How can an antibody cover exposed nonpolar side chains while satisfying the charged groups around them? The target here, an IrrE N-terminal-like domain-containing protein from Weissella, poses this problem with a stretch of largely hydrophobic strands bordered by acidic and basic residues.

Target sequence: MDFSELEERIDTQINAAGIGMVYEELEPYDPDIVFIREGKHPLIVINALSATGIPVVARKAHELSHVLDGDGSARSYTFSIGFKNSAERIANRGMVWRLAKIIYEDIPLENRNYYDFMNWFNLPSDFEAIVEESVRHA

Starting antibody Fv: VH: EVQLVESGAEVKKPGSSVKVSCKASGGTSDSASVSWVRQAPGQGLEWMGRILTELDIARYAQKFQGRVTITADESTSTAYMELSSLRSEDTAVYYCARPDVITNPLALDYWGQGTTVTVSS VL: QSALTQPASVSGSLGQSVTISCTGTSSDFGRHARISWYQQHPGKAPNLMIYDTNRASGVSNRFSGSKSGNTASLTISGLQAEDEADYYCSSRGLNVLFVFGGGTKLTVL

All structures and outcomes below come from computation, and none is an experimental measurement. Numbering is sequential along each chain. Each candidate makes one replacement in the parent, meaning the best design so far, and is compared with it.

## Candidate 1

Problem: What happens when heavy-chain E54V exchanges an acid in CDR-H2 for a small, branched hydrocarbon?

Solution: The modelled interface improves, and this candidate becomes the parent. Val54 gives up the glutamate's salt bridge to target Arg37 but still rests against target Phe35 and Leu43, nonpolar neighbours that probably suit it better than they suit a carboxylate. Elsewhere, heavy-chain Val101 gains a backbone hydrogen bond to target Met21.

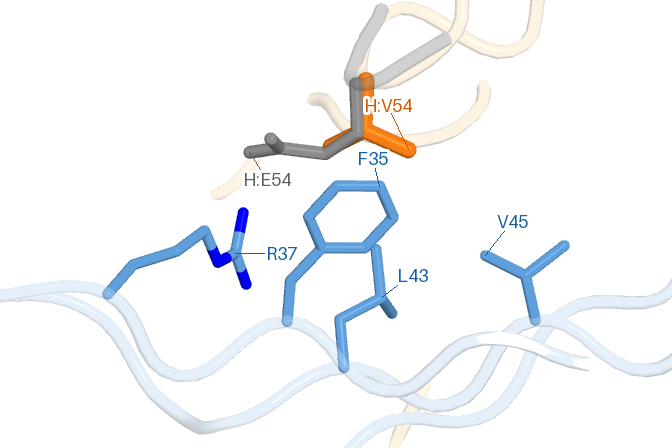
Heavy-chain E54V, with the old side chain in gray, the new in orange, and target Phe35, Arg37, Leu43 and Val45 in blue. These views use one predicted model apiece and draw its polar contacts as dashes; the text follows the consensus of the predictions, so the two can differ.

## Candidate 2

Problem: How does the design respond to a positive charge in CDR-H2, through heavy-chain L52R?

Solution: The result is a predicted loss, so Leu52 stays. Leucine lies against target Val22 and Glu24. Arginine keeps the first contact, forms a salt bridge with Glu24 and hydrogen bonds to the target Tyr23 backbone. However, heavy-chain Arg50 loses its own bond to that backbone, suggesting that the newcomer competes for a partner already served.

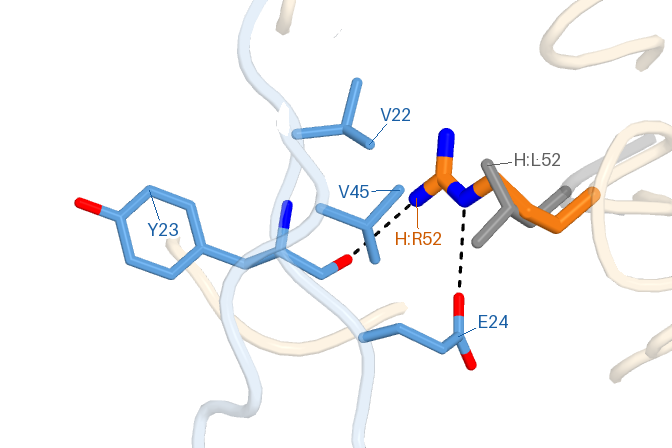
Heavy-chain L52R beside target Val22, Tyr23 and Glu24.

## Candidate 3

Problem: Light-chain R34K swaps one basic residue for another in CDR-L1. Does it matter which is there?

Solution: The replacement is predicted to be tolerated, without benefit, and the parent stands. Arginine only grazes target Asp11, and lysine only grazes target Glu8. A side chain so peripheral probably has little to contribute either way.

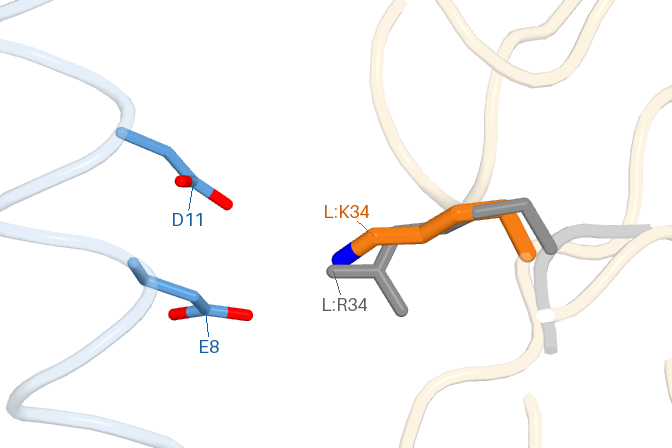
Light-chain R34K with target Glu8 and Asp11.

## Candidate 4

Problem: What follows when light-chain L94R puts a long, charged side chain into CDR-L3?

Solution: A predicted gain follows, and Arg94 is carried forward. Leucine touches only target Tyr23. Arginine preserves that packing, adds a hydrogen bond to the same residue and reaches target Glu7 for a salt bridge. These additions appear to outweigh the nearby positive charge of target Lys60.

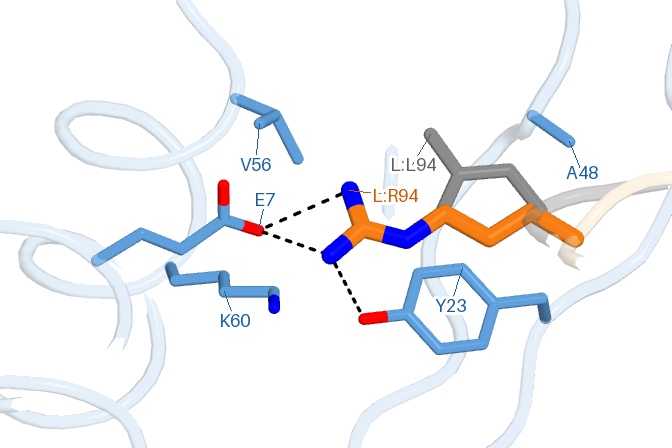
Light-chain L94R among target Glu7, Tyr23, Val56 and Lys60.

## Candidate 5

Problem: How does an aromatic ring compare with valine in heavy-chain V54F?

Solution: The modelled interface deteriorates sharply, and the parent keeps Val54. Phenylalanine retains target Phe35 and Leu43 as partners and adds Val22 and Val45, but neighbouring heavy-chain Leu55 loses touch with target Ile33. The ring may be too bulky for the loop to settle: touching more residues need not mean fitting better.

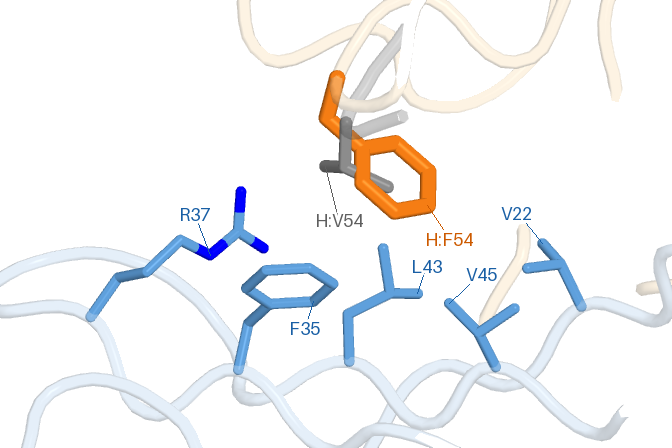
Heavy-chain V54F with target Val22, Phe35, Leu43 and Val45.

## Candidate 6

Problem: What does the same ring do two positions earlier, in heavy-chain L52F?

Solution: It is predicted to be severely damaging, and the parent is unchanged. Phenylalanine adds target Leu43 to the leucine's contacts with Val22, Glu24 and Val45. Meanwhile, heavy-chain Val54 and Leu55 part from target Leu43 and Phe35, respectively, and heavy-chain Arg50 loses its backbone partner, target Tyr23. The ring seems to make room at its neighbours' expense.

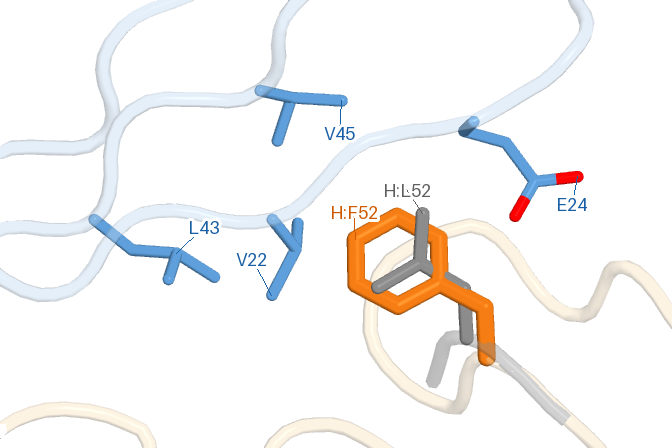
Heavy-chain L52F with target Val22, Glu24, Leu43 and Val45.

## Candidate 7

Problem: Heavy-chain D30L removes a negative charge from CDR-H1. What is the effect?

Solution: The prediction is essentially unchanged, so Asp30 remains. In the parent, aspartate forms a salt bridge with target Arg37 and both touches and hydrogen bonds to target His41. Leucine trades these for packing against target Lys40. The polar bonds may be worth little overall, since water competes for such groups.

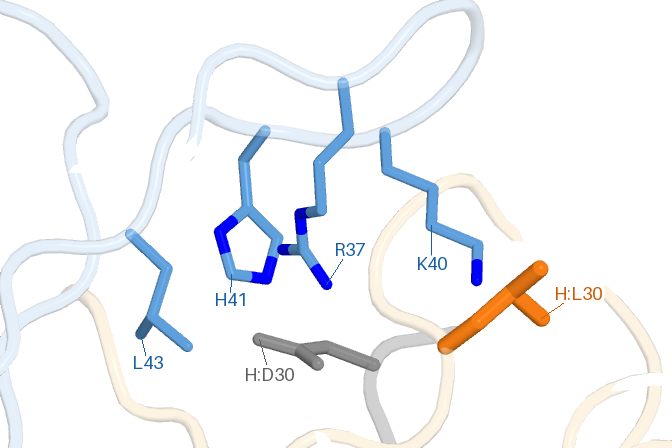
Heavy-chain D30L near target Arg37, Lys40 and His41.

## Candidate 8

Problem: What comes of lengthening a nonpolar CDR-H1 side chain with heavy-chain A32M?

Solution: A large predicted loss leaves Ala32 in place. Alanine's methyl group meets target Leu43, while methionine extends to target Arg37 as well. Farther away, heavy-chain Ile102 loses contact with target Asn15, and light-chain Arg94 loses its hydrogen bond to target Tyr23. The extra length plausibly shifts how the Fv sits.

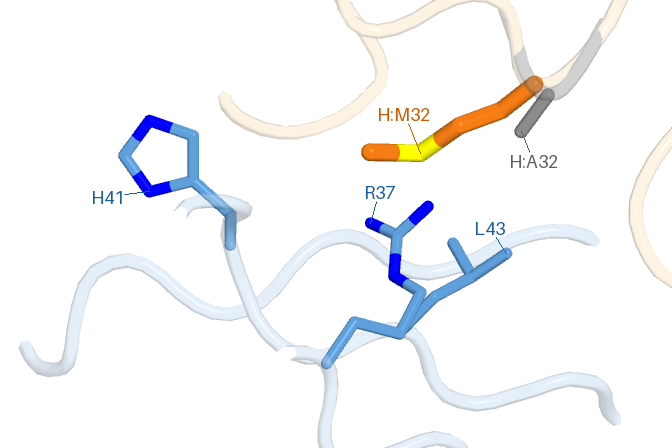
Heavy-chain A32M beside target Arg37, His41 and Leu43.

## Candidate 9

Problem: Heavy-chain T103A trims a hydroxyl and a methyl group from CDR-H3. How does the design fare?

Solution: The modelled interface holds about level, and the parent retains Thr103. Both threonine and alanine merely brush target Asn15, so the removed groups apparently do little there.

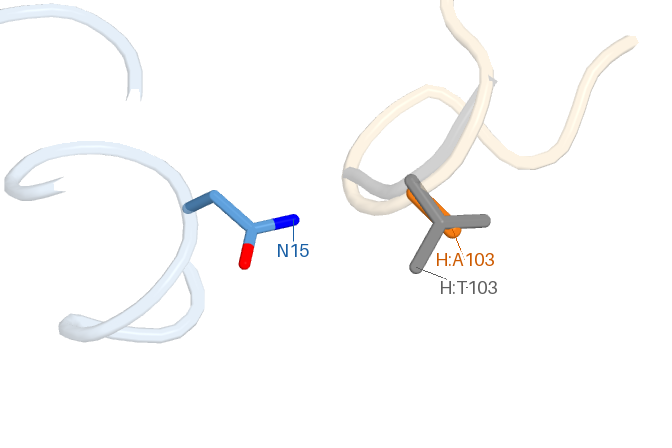
Heavy-chain T103A next to target Asn15.

## Candidate 10

Problem: What does tryptophan bring to CDR-H2 in heavy-chain V54W?

Solution: It brings a steep predicted loss, and Val54 stays. The candidate cannot be placed reliably on the target, so its contacts are unknown. Taken with the phenylalanine result, this suggests that the space valine occupies against target Phe35 and Leu43 is too small for an aromatic side chain.

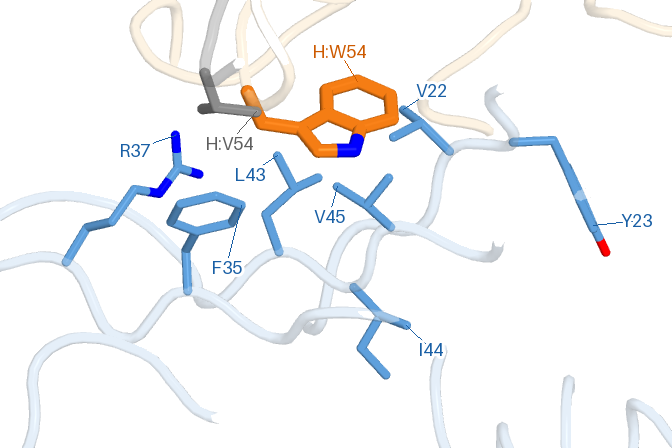
Heavy-chain V54W, laid onto the parent's pose, with target Val22, Phe35, Leu43 and Val45.

## Candidate 11

Problem: How does the adjacent position take tryptophan, in heavy-chain L55W?

Solution: The modelled interface deteriorates greatly, and the replacement is dropped. Leu55 nestles against target Ile33 and Phe35. A broad, rigid indole may not fit there, but the candidate's pose is too uncertain for contacts to confirm this.

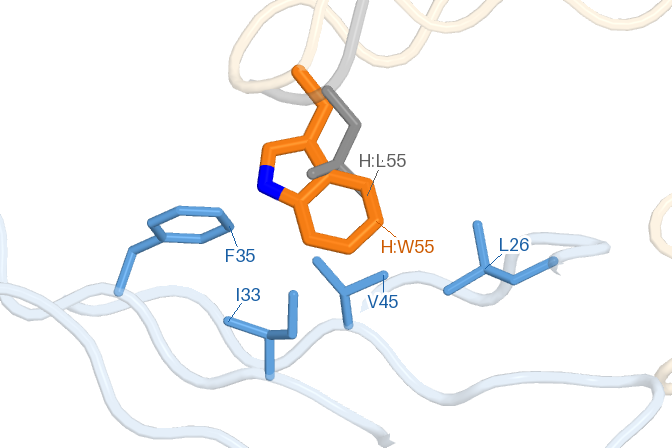
Heavy-chain L55W with target Leu26, Ile33, Phe35 and Val45.

## Candidate 12

Problem: Heavy-chain V101L adds a single carbon to CDR-H3. What difference does it make?

Solution: The replacement is predicted to be advantageous, and Leu101 joins the parent. Both residues lie over target Gly20 and Val22 and make a backbone-to-backbone hydrogen bond with target Met21. Leucine might fill the space above the glycine more fully, but the unchanged contacts do not explain the gain.

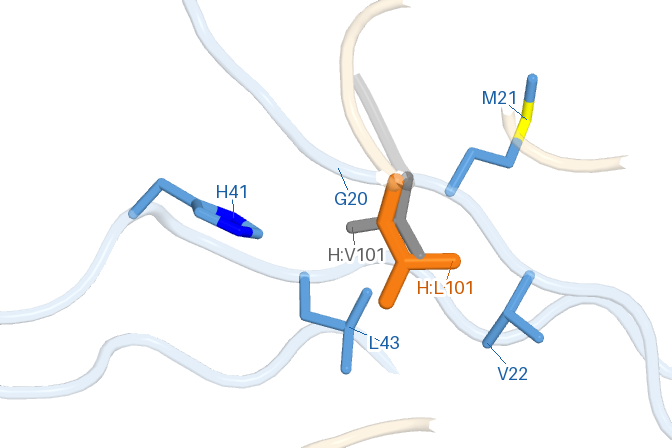
Heavy-chain V101L alongside target Gly20, Met21 and Val22.

## Candidate 13

Problem: With light-chain Arg94 and heavy-chain Leu101 now present, how does heavy-chain L52R perform?

Solution: This time the predicted loss is large, and Leu52 is kept. Arginine again bonds to target Glu24 and the Tyr23 backbone. Again heavy-chain Arg50 loses its bond to that backbone, and heavy-chain Leu55 leaves target Ile33. The repetition points to a local conflict within CDR-H2.

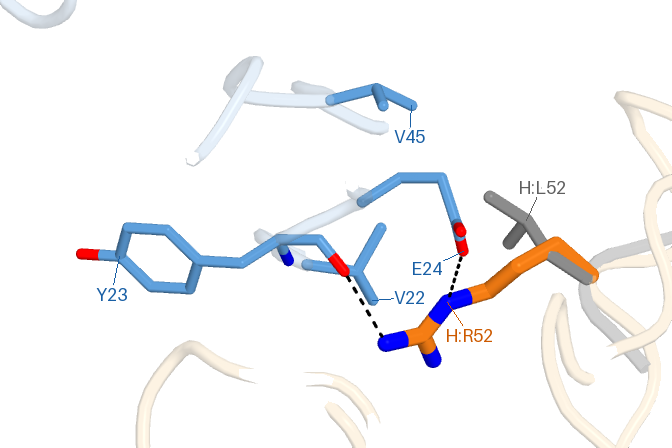
Heavy-chain L52R with target Val22, Tyr23, Glu24 and Val45.

## Candidate 14

Problem: What happens when light-chain R94W exchanges charge for aromatic surface in CDR-L3?

Solution: There is no clear predicted gain or loss, so Arg94 remains. Tryptophan forfeits the salt bridge to target Glu7 and the hydrogen bond to target Tyr23, but still leans on that tyrosine and reaches target Val56. Charge thus seems optional: unlike leucine, both larger residues find a second partner.

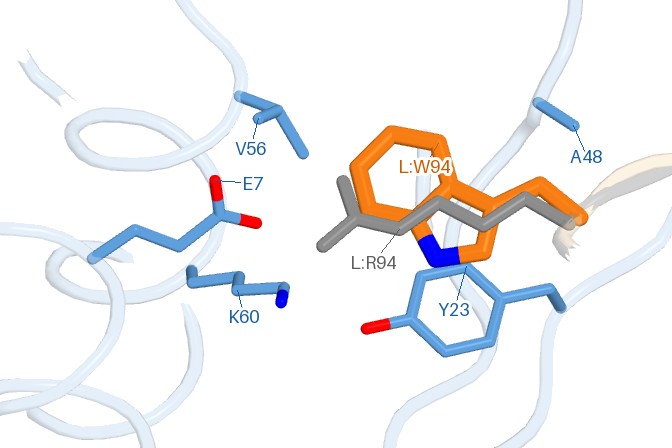
Light-chain R94W among target Glu7, Tyr23, Val56 and Lys60.

## Candidate 15

Problem: How does a short, neutral amide serve in CDR-L1, through light-chain R31N?

Solution: It is predicted to be tolerated, with no advantage over the parent, which is retained. Arginine makes a salt bridge with target Asp2 and a hydrogen bond to target Ser4, whereas asparagine has no lasting contact. The arginine's partners vary between models, hinting that these interactions are loose.

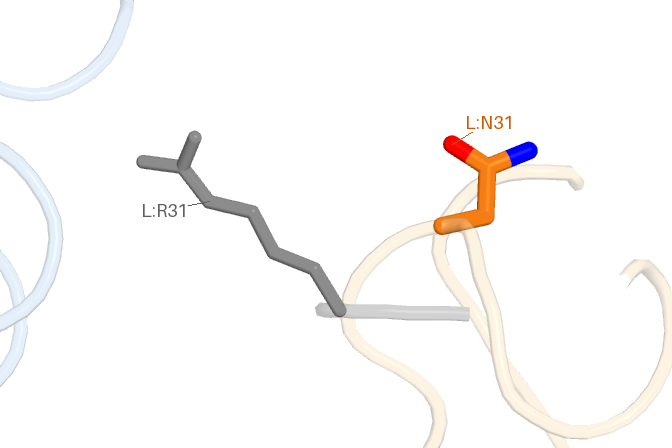
Light-chain R31N, with the parent laid onto the new pose and no target residue close enough to draw.

## What the target wants

The best design combines heavy-chain E54V+V101L with light-chain L94R. Its interface is confidently modelled and represents a large predicted gain over the start.

Final sequence: VH: EVQLVESGAEVKKPGSSVKVSCKASGGTSDSASVSWVRQAPGQGLEWMGRILTVLDIARYAQKFQGRVTITADESTSTAYMELSSLRSEDTAVYYCARPDLITNPLALDYWGQGTTVTVSS VL: QSALTQPASVSGSLGQSVTISCTGTSSDFGRHARISWYQQHPGKAPNLMIYDTNRASGVSNRFSGSKSGNTASLTISGLQAEDEADYYCSSRGRNVLFVFGGGTKLTVL

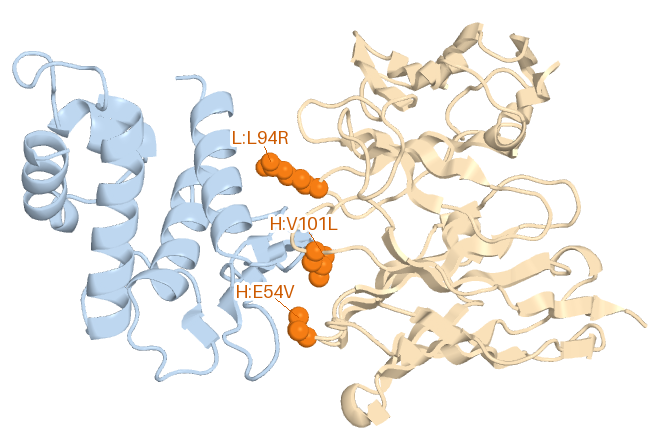
The whole final complex, with the target in pale blue, the binder in pale orange and the side chains that differ from the start as orange spheres.

The predictions favor aliphatic side chains of modest size on the target's strands. Heavy-chain Leu52 covers target Val22, heavy-chain Val54 meets target Phe35 and Leu43, and heavy-chain Leu55 rests on target Ile33 and Phe35. At heavy-chain position 101, where the backbone pairs with target Met21, leucine is preferred to valine.

Around this core, heavy-chain Arg50 and Arg59 pair with target Glu24 and the nearby backbone, though no candidate tests them. Light-chain position 94 does best with a large residue, arginine or tryptophan, that covers target Tyr23 and reaches beyond it. Heavy-chain positions 30 and 103 and light-chain positions 31 and 34 appear indifferent to the replacements tried.

On the heavy chain, the predictions argue against aromatic rings at 52, 54 and 55, arginine at 52, glutamate at 54 and methionine in place of Ala32. They favor side chains that fit the nonpolar surface without displacing their neighbours.